The target was an SH3 type 3 domain protein from Acidaminococcus, possibly a single domain of it: MMKKLGRILAALCCLLGLTFPMERKVEASAAGTIIGTEVRMRKGAGTDTEILGYFENGEKVEVLKSNVNEGRKWYEVSRKDGTLGWVAGEYCRVPEGSLIPSVARLEDRKGRITGTEVRMRSDPNQNGDVLDYFTKGEIVTILDAADGGGLHWTKVQRENGDIGWVASAYCEEL

The starting design was a 66-residue minibinder: QESLLEQVQRYVEARDYDKAGEVAVEFLRQSKSDKEALNKAYAQLGAVFKDHPEELIQASDRFEDE

Predicted complex (target, then binder):
């Protein structure tokens, strides 16, 4: 059972460099300013990802995460309206000394469904509604994990965009 | 007197997953009318089936289909 209790927000010392990339110790976002016109907002940290829209020059954003890909830094940012997207780092100025977690691109966390007619659920437990069924071999994007009902659960997004929970025993991370 | 949960554990240790599943379904039936009790029952079965999650999932699916 995976338990979806408490991603506990713990403020700990800033002394330890080895824990610096640990996202749980740094919950604060950094301020960012978009530099340039028609700067692309993307689904992921790379030019091979979908363009979701465009930023305005001088637009203020909240910088949440970073990734290095294609020999350049990328930032995941939140617009004032809450819209999330990625931007190439040369177009997003972040104050020197800002603490931004380095993470893998979300689209790189893939899983394969290993069972036949495996249930997709609304919650990470057996009491959640059955929303649909996966096909054996189906490729999904892994979003989260939790415990419930004595099992481990993986939150996934299907290629069609549907989101739900699957028992982790039936989801192999690739 | 051996409880249903102790019986499930004995069958899991013996690798008799068919019988373990049958007893697990009976254990879940005892909690059917109360979601809090059912969640607790699942957590208890999780500890028993910890290295065999697929067997618990199969028993849970059978119980849900009743």
């Amino acid at each position: 059972m995976m338990k979806k209790l408490g991603r506990i927000l713990a403020a700990l010392c800033c002394l330890l460099g080895l824990t610096f990339p640990m996202e749980r110790k740094v919950e604060a976002s950094a301020a960012g300013t978009i530099i340039g016109t028609e700067v692309r907002m993307r689904k992921g940290a790379g030019t091979d990802t979908e363009i979701l829209g465009y930023f305005e020059n001088g637009e203020k954003v909240e910088v949440l995460k970073s990734n290095v890909n294609e020999g350049r830094k990328w930032y995941e940012v939140s617009r004032k309206d809450g819209t999330l997207g990625w931007v190439a780092g040369e177009y997003c100025r972040v104050p020197e000394g800002s603490l931004i977690p380095s993470v893998a691109r979300l689209e790189d966390r893939k899983g394969r469904i290993t069972g036949t007619e495996v249930r997709m659920r609304s919650d990470p437990n057996q009491n959640g509604d059955v929303l649909d069924y996966f096909t054996k071999g189906e490729i999904v994007t892994i979003l989260d994990a939790a415990d419930g009902g004595g099992l481990h659960w993986t939150k996934v997004q299907r290629e069609n965009g549907d989101i739900g929970w699957v028992a982790s025993a039936y989801c192999e991370e690739l | 007197q051996e409880s249903l949960l102790e019986q499930v554990q004995r069958y899991v240790e013996a690798r008799d997953y068919d019988k373990a599943g049958e007893v697990a379904v009976e254990f879940l039936r005892q909690s059917k009318s109360d979601k809090e009790a059912l969640n607790k029952a699942y957590a208890q079965l999780g500890a028993v089936f910890k290295d065999h999650p697929e067997e618990l999932i199969q028993a849970s699916d059978r119980f849900e289909d009743e």

The binder met the target through its third and fourth helices. On helix 3, Asn39 hydrogen-bonded to target Asn127, and Tyr42 rested on target Gln126 and Gly149. Helix 4 laid Pro53, Glu54, Leu56 and Ile57 across a largely nonpolar patch formed by target Leu151, Ala167, Ala169 and Tyr170. Farther along, binder Asp61, Glu64 and Asp65 formed salt bridges with target Arg119, and Glu64 also reached Arg121.

Nothing was measured in a lab: every structure and every effect described here came from computation. Each step edited the parent sequence, meaning the best design up to that point, and was judged against it.

## Step 1: P53L/E54Y

In helix 4, Pro53 had rested on target Ala169 and Glu54 on target Tyr170. Per the model, binding after P53L/E54Y moved sharply downward relative to the parent sequence. The variant had no reliable pose from which to read contacts. Larger side chains may have crowded this end of the helix, though the two edits could not be judged separately. Both were discarded.

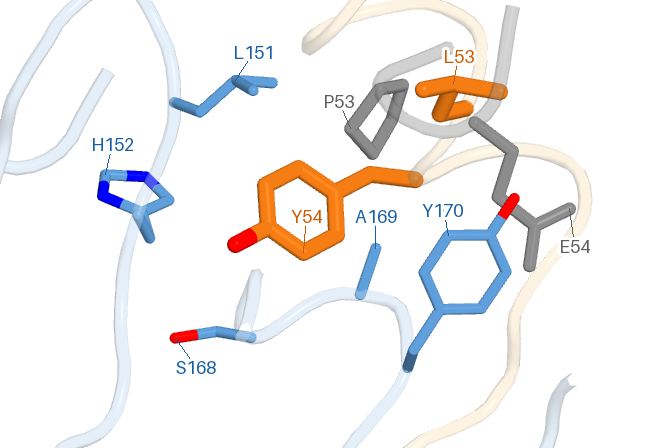
P53L/E54Y is laid onto the parent's pose near target Leu151, Ala169 and Tyr170, with old side chains gray, new ones orange and target residues blue. The close-ups each come from a single predicted structure, whose polar contacts are dashed; the description keeps to bonds found in a majority of the models.

## Step 2: L56I

Leu56, in helix 4, had packed against target Leu151. After L56I, the predicted affinity was lower, and the edit was dropped. The binder could no longer be placed with confidence. Isoleucine is as hydrophobic as leucine but branches closer to the backbone, so it may have fitted the helix or reached Leu151 less well.

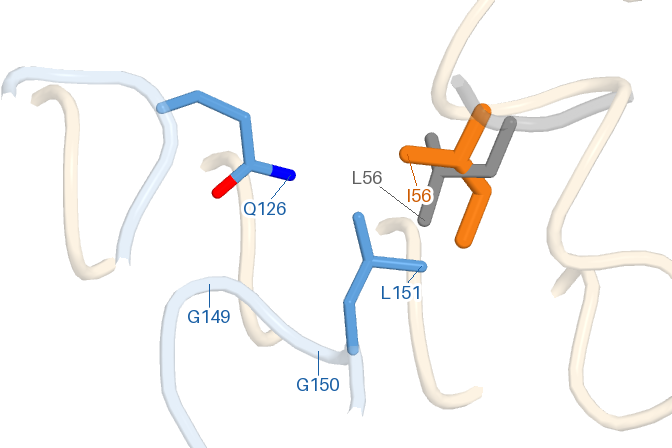
L56I is shown with target Gln126, Gly149, Gly150 and Leu151.

## Step 3: E64K

Near the end of helix 4, Glu64 had paired with target Arg119 and Arg121. Grafting E64K onto the parent sequence greatly loosened its predicted grip. No trustworthy pose emerged, but the likely cause was electrostatic: a positive lysine stood where an acid had offset the arginines. Glu64 was retained.

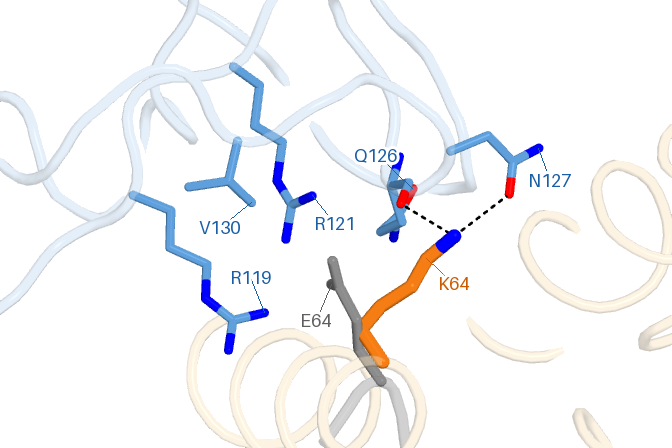
E64K is shown with target Arg119, Arg121 and Val130.

## Step 4: E54L/I57T

Glu54 had touched target Tyr170, while Ile57 sat amid target Leu151, Ala167 and Tyr170. Modelled binding after E54L/I57T moved downward, and the parent sequence stood. The pose was uncertain. A smaller, more polar threonine would plausibly cover that hydrophobic patch poorly, but Leu54 may also have contributed.

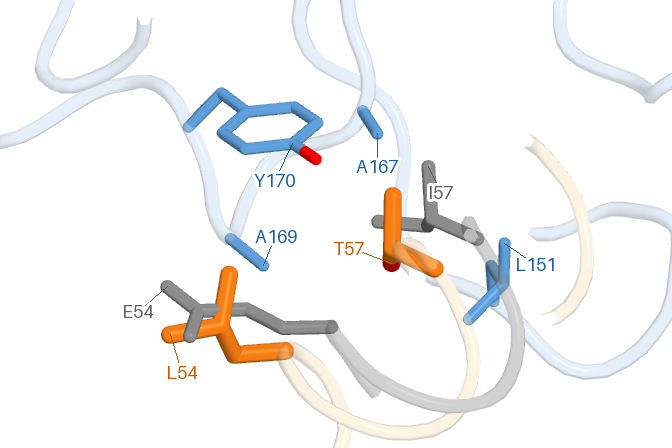
E54L/I57T is shown with target Leu151, Ala167, Ala169 and Tyr170.

## Step 5: P53T

This edit changed only Pro53, the neighbor of target Ala169. After P53T, the expected affinity was much lower, again without a dependable pose. Proline often suits the start of a helix, and its compact ring can lie close against an alanine. Losing those features could account for both this step and step 1. Pro53 stayed.

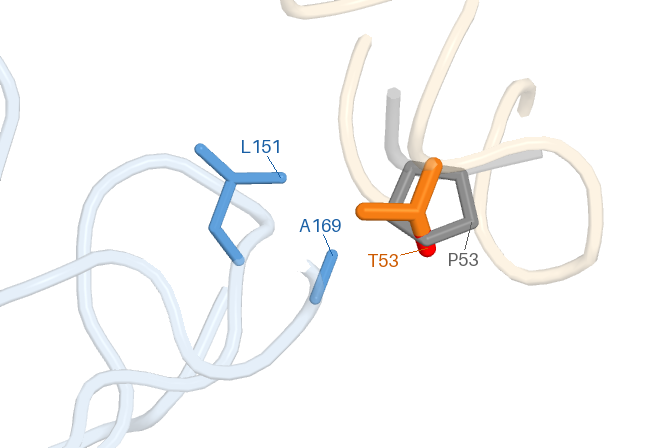
P53T is laid onto the parent's pose beside target Leu151 and Ala169.

## Step 6: Y42W/A43R

In helix 3, Tyr42 had lain on target Gln126 and Gly149, while Ala43 only grazed target Gly149 and Gly150. Adding Y42W/A43R loosened the predicted grip, so neither edit was kept. The model did not settle on a pose. Either the broader ring or the long, positive arginine could have been awkward beside the glycine loop.

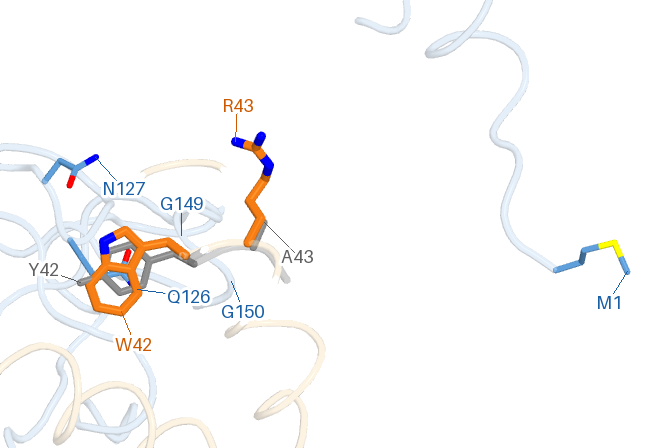
Y42W/A43R is shown with target Gln126, Asn127, Gly149 and Gly150.

## Step 7: A43E

Ala43, with its slight contact to the target's glycine loop, was next changed alone. Per the model, binding after A43E moved upward. Glu43 hydrogen-bonded to the backbone of target Gly149 and Gly150 and packed on Gly149, while binder Glu64 gained packing against target Arg119. Glycines leave their backbone accessible, and a carboxylate can accept hydrogen bonds from backbone NH groups, which probably explained the gain. A43E entered the parent sequence.

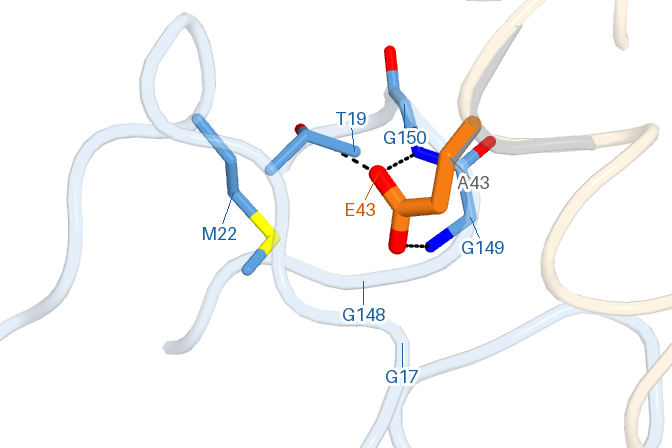
A43E is shown beside target Gly148, Gly149 and Gly150, with the old binder laid onto the new pose.

## Step 8: E64Y

Glu64 now packed on target Arg119 as well as forming salt bridges with Arg119 and Arg121. After E64Y, the computed affinity was much lower. Tyr64 lay against target Val130 instead. In this parent sequence, the new nonpolar contact apparently did not repay the loss of the arginine contacts, and the edit was set aside.

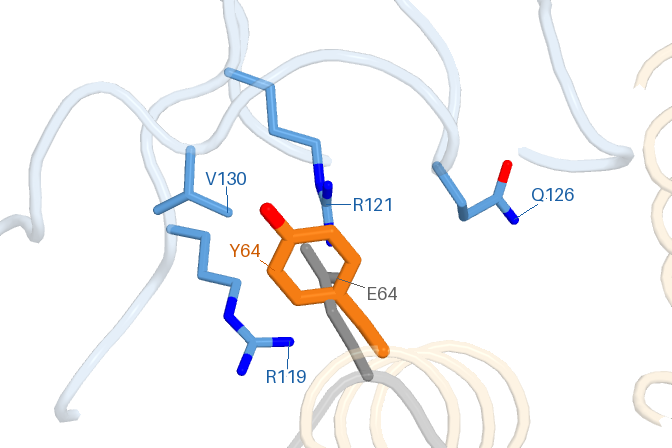
E64Y is shown with target Arg119, Arg121, Gln126 and Val130.

## Step 9: Y42H

Tyr42 had presented its ring to target Gln126 and Gly149. Grafting Y42H onto the parent sequence left its predicted grip about the same. His42 packed on the same residues, suggesting that a smaller flat ring could do the job and that the tyrosine hydroxyl was dispensable. With no clear gain, Tyr42 remained.

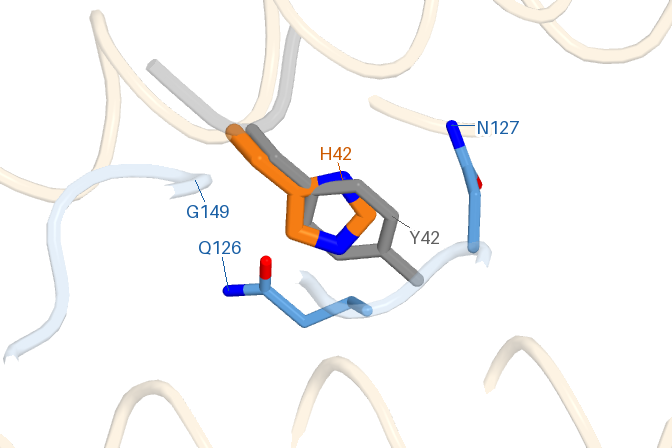
Y42H is shown with target Gln126, Asn127 and Gly149.

## Step 10: Y42K/D61S

Besides Tyr42 on target Gln126 and Gly149, this step changed Asp61 in helix 4, which had packed and formed a salt bridge with target Arg119. Modelled binding after Y42K/D61S moved steeply downward, and no convincing pose was found. The variant gave up a ring and a charge pair at once, so either loss might have been responsible. Neither edit was carried forward.

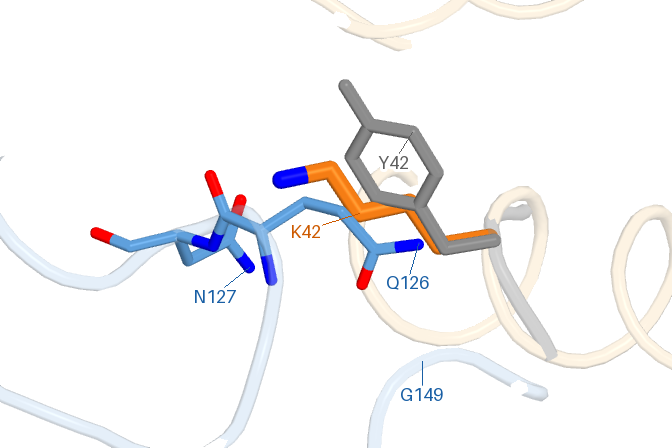
The Y42K edit is laid onto the parent's pose near target Gln126, Asn127 and Gly149.

## Step 11: Y42L

Here the ring of Tyr42, over target Gln126 and Gly149, gave way to a branched aliphatic side chain. After Y42L, the predicted affinity was much lower. Leu42 touched the same residues, but the binder shifted and its Glu64 lost the packing on target Arg119. Taken with step 9, this suggested that a flat shape mattered more than hydrophobicity here. The edit was rejected.

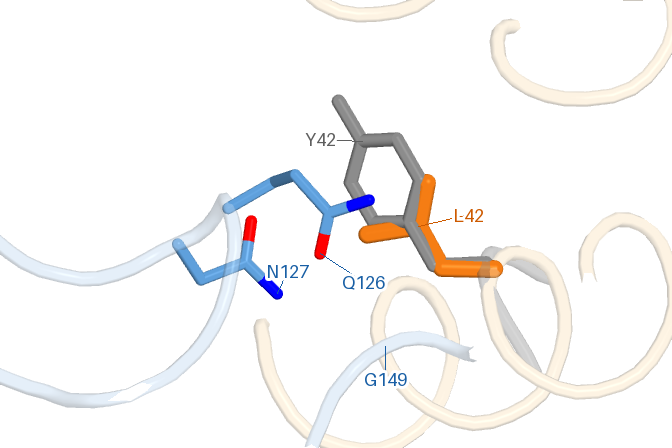
Y42L is shown with target Gln126, Asn127 and Gly149.

## Step 12: E43T/I57V

Glu43 had bonded to the backbone of target Gly149 and Gly150, and Ile57 had covered target Leu151, Ala167 and Tyr170. Introducing E43T/I57V greatly loosened the expected grip and left the pose unresolved. Both replacements were shorter, so threonine may have fallen short of the loop and valine may have underfilled the patch. Their shares were unknown, and both were dropped.

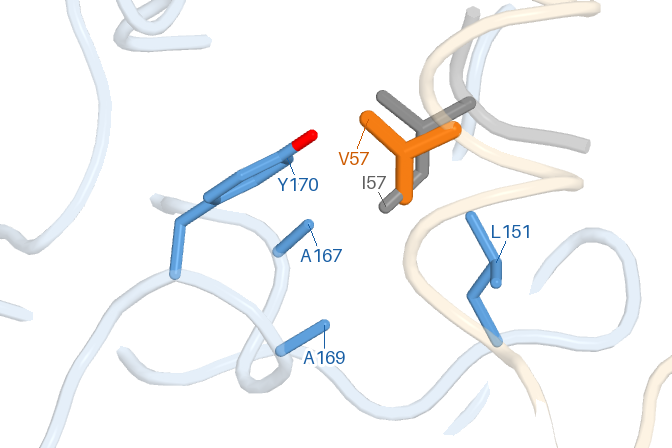
The I57V edit is shown with target Leu151, Ala167, Ala169 and Tyr170.

## Step 13: Y42R/E43V

These helix 3 neighbors had both touched target Gly149, with Tyr42 also on Gln126 and Glu43 also bonded to Gly150. Per the model, binding after Y42R/E43V moved far downward, with no credible pose. A valine side chain cannot form hydrogen bonds, and arginine may have been a poor substitute for the ring. The parent sequence was unchanged.

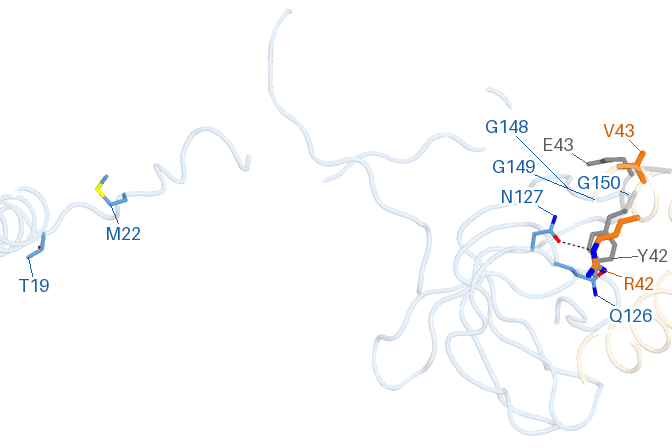
Y42R/E43V is shown with target Gln126, Asn127 and Gly148 to Gly150.

## Step 14: E54R/L56Y

Glu54 had packed on target Tyr170 and Leu56 on target Leu151, neither forming a hydrogen bond across the interface. After E54R/L56Y, the predicted affinity was higher. Arg54 kept the Tyr170 contact and hydrogen-bonded to target Thr114 and the backbone of Ala169. Tyr56 packed on target Gly150 and Leu151 and hydrogen-bonded to Gln126 and the backbone of Gly149. Binder Glu64, meanwhile, stopped packing on target Arg119.

Both new side chains seemed to preserve the old packing while extending a polar tip to new partners. Neither could be credited alone, and both joined the parent sequence.

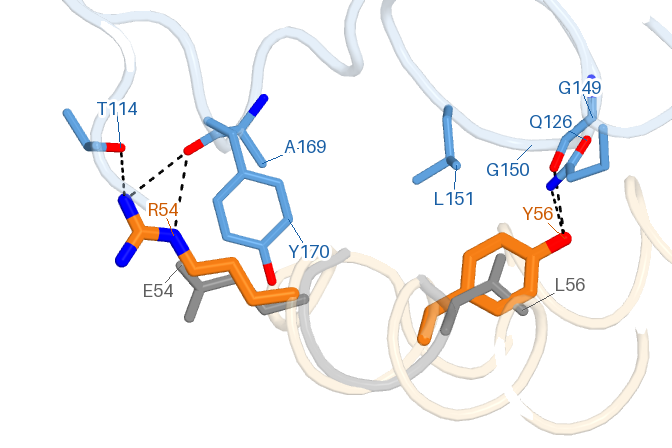
E54R/L56Y is shown with target Thr114, Gln126, Gly149, Gly150, Leu151, Ala169 and Tyr170.

## Step 15: R54E/D65N

Arg54 had linked target Thr114, Ala169 and Tyr170, and Asp65 had formed a salt bridge with target Arg119. Grafting R54E/D65N onto the parent sequence loosened its modelled grip. Glu54 retained only the Tyr170 packing, and Asn65 made a hydrogen bond to Arg119 in place of the charge pair. Either change could have been costly, and neither was kept.

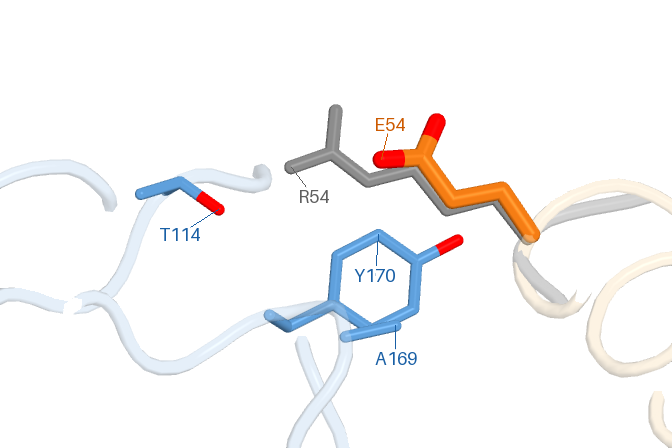
The R54E edit is shown with target Thr114, Ala169 and Tyr170.

## Step 16: E64Y

The edit from step 8 returned in a parent sequence carrying E54R/L56Y, where Glu64 still formed salt bridges with target Arg119 and Arg121 but no longer packed on Arg119. Per the model, binding after E64Y moved upward, and the edit was adopted.

Tyr64 again rested on target Val130, so its own contacts did not explain the reversal. Perhaps the added hydrogen bonds elsewhere had made the binder less dependent on Glu64. An edit's predicted value evidently depended on the sequence around it.

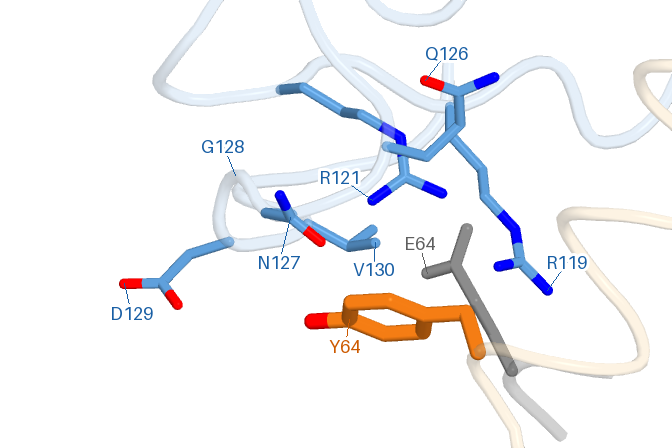
E64Y is shown with target Arg119, Arg121 and Gln126 to Val130.

## Step 17: E43A/R54E

This step restored two starting residues, replacing Glu43 at the target's glycine loop and Arg54 beside target Thr114, Ala169 and Tyr170. After E43A/R54E, the computed affinity was lower. Ala43 merely brushed target Gly150, and Glu54 only packed on Tyr170. The lost hydrogen bonds were the likely cause, in keeping with steps 7 and 14. Both edits were discarded.

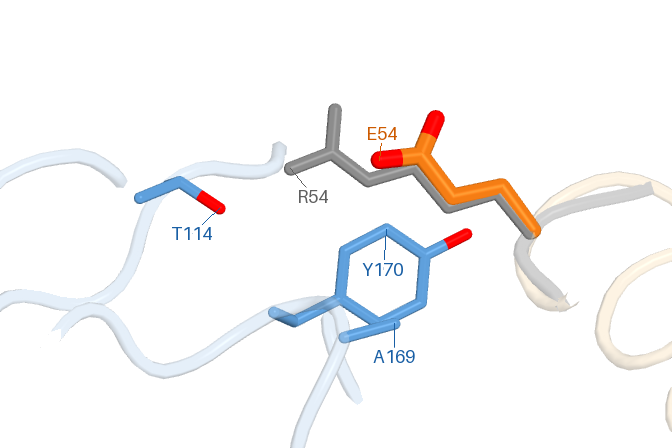
The R54E edit is shown beside target Thr114, Ala169 and Tyr170.

## The resulting design

The best design came from step 16 and carried A43E/E54R/L56Y/E64Y: QESLLEQVQRYVEARDYDKAGEVAVEFLRQSKSDKEALNKAYEQLGAVFKDHPREYIQASDRFYDE

It was predicted to bind far better than the starting design, with a confidently modelled interface. Although Glu64 was gone, binder Asp61 formed salt bridges with both target Arg119 and Arg121.

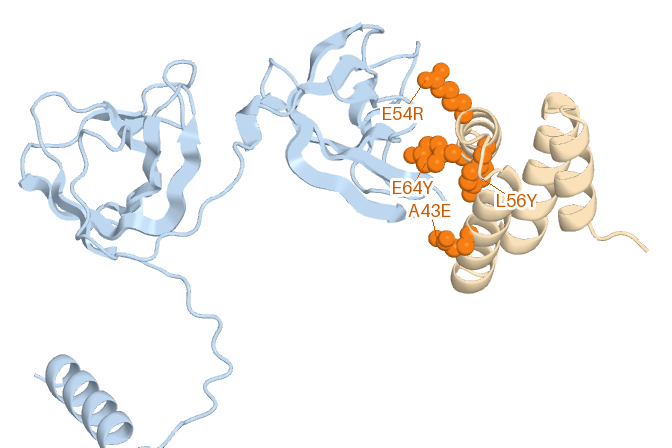
The whole final complex is shown with the target pale blue, the binder pale orange and the side chains that differ from the start as orange spheres.

## What this target wanted

On binder helix 3, the predictions favored a modest flat ring at position 42, tyrosine or histidine, and glutamate at 43 to engage the backbone of target Gly149 and Gly150. Asn39 bonded to target Asn127 but was never varied.

On helix 4, they favored keeping Pro53 against target Ala169 and Ile57 on the hydrophobic patch, although Ile57 was only changed alongside other edits. Arg54 and Tyr56 were favored as a pair, each combining packing with hydrogen bonds. Acids at 61 and 65 suited the target's arginines, again on evidence from paired edits. Position 64 preferred glutamate before E54R/L56Y and tyrosine, against target Val130, afterward.

The clearest things to avoid, each predicted to weaken binding when tried alone, were leucine at 42, threonine at 53, isoleucine at 56 and lysine at 64 beside the target's arginines.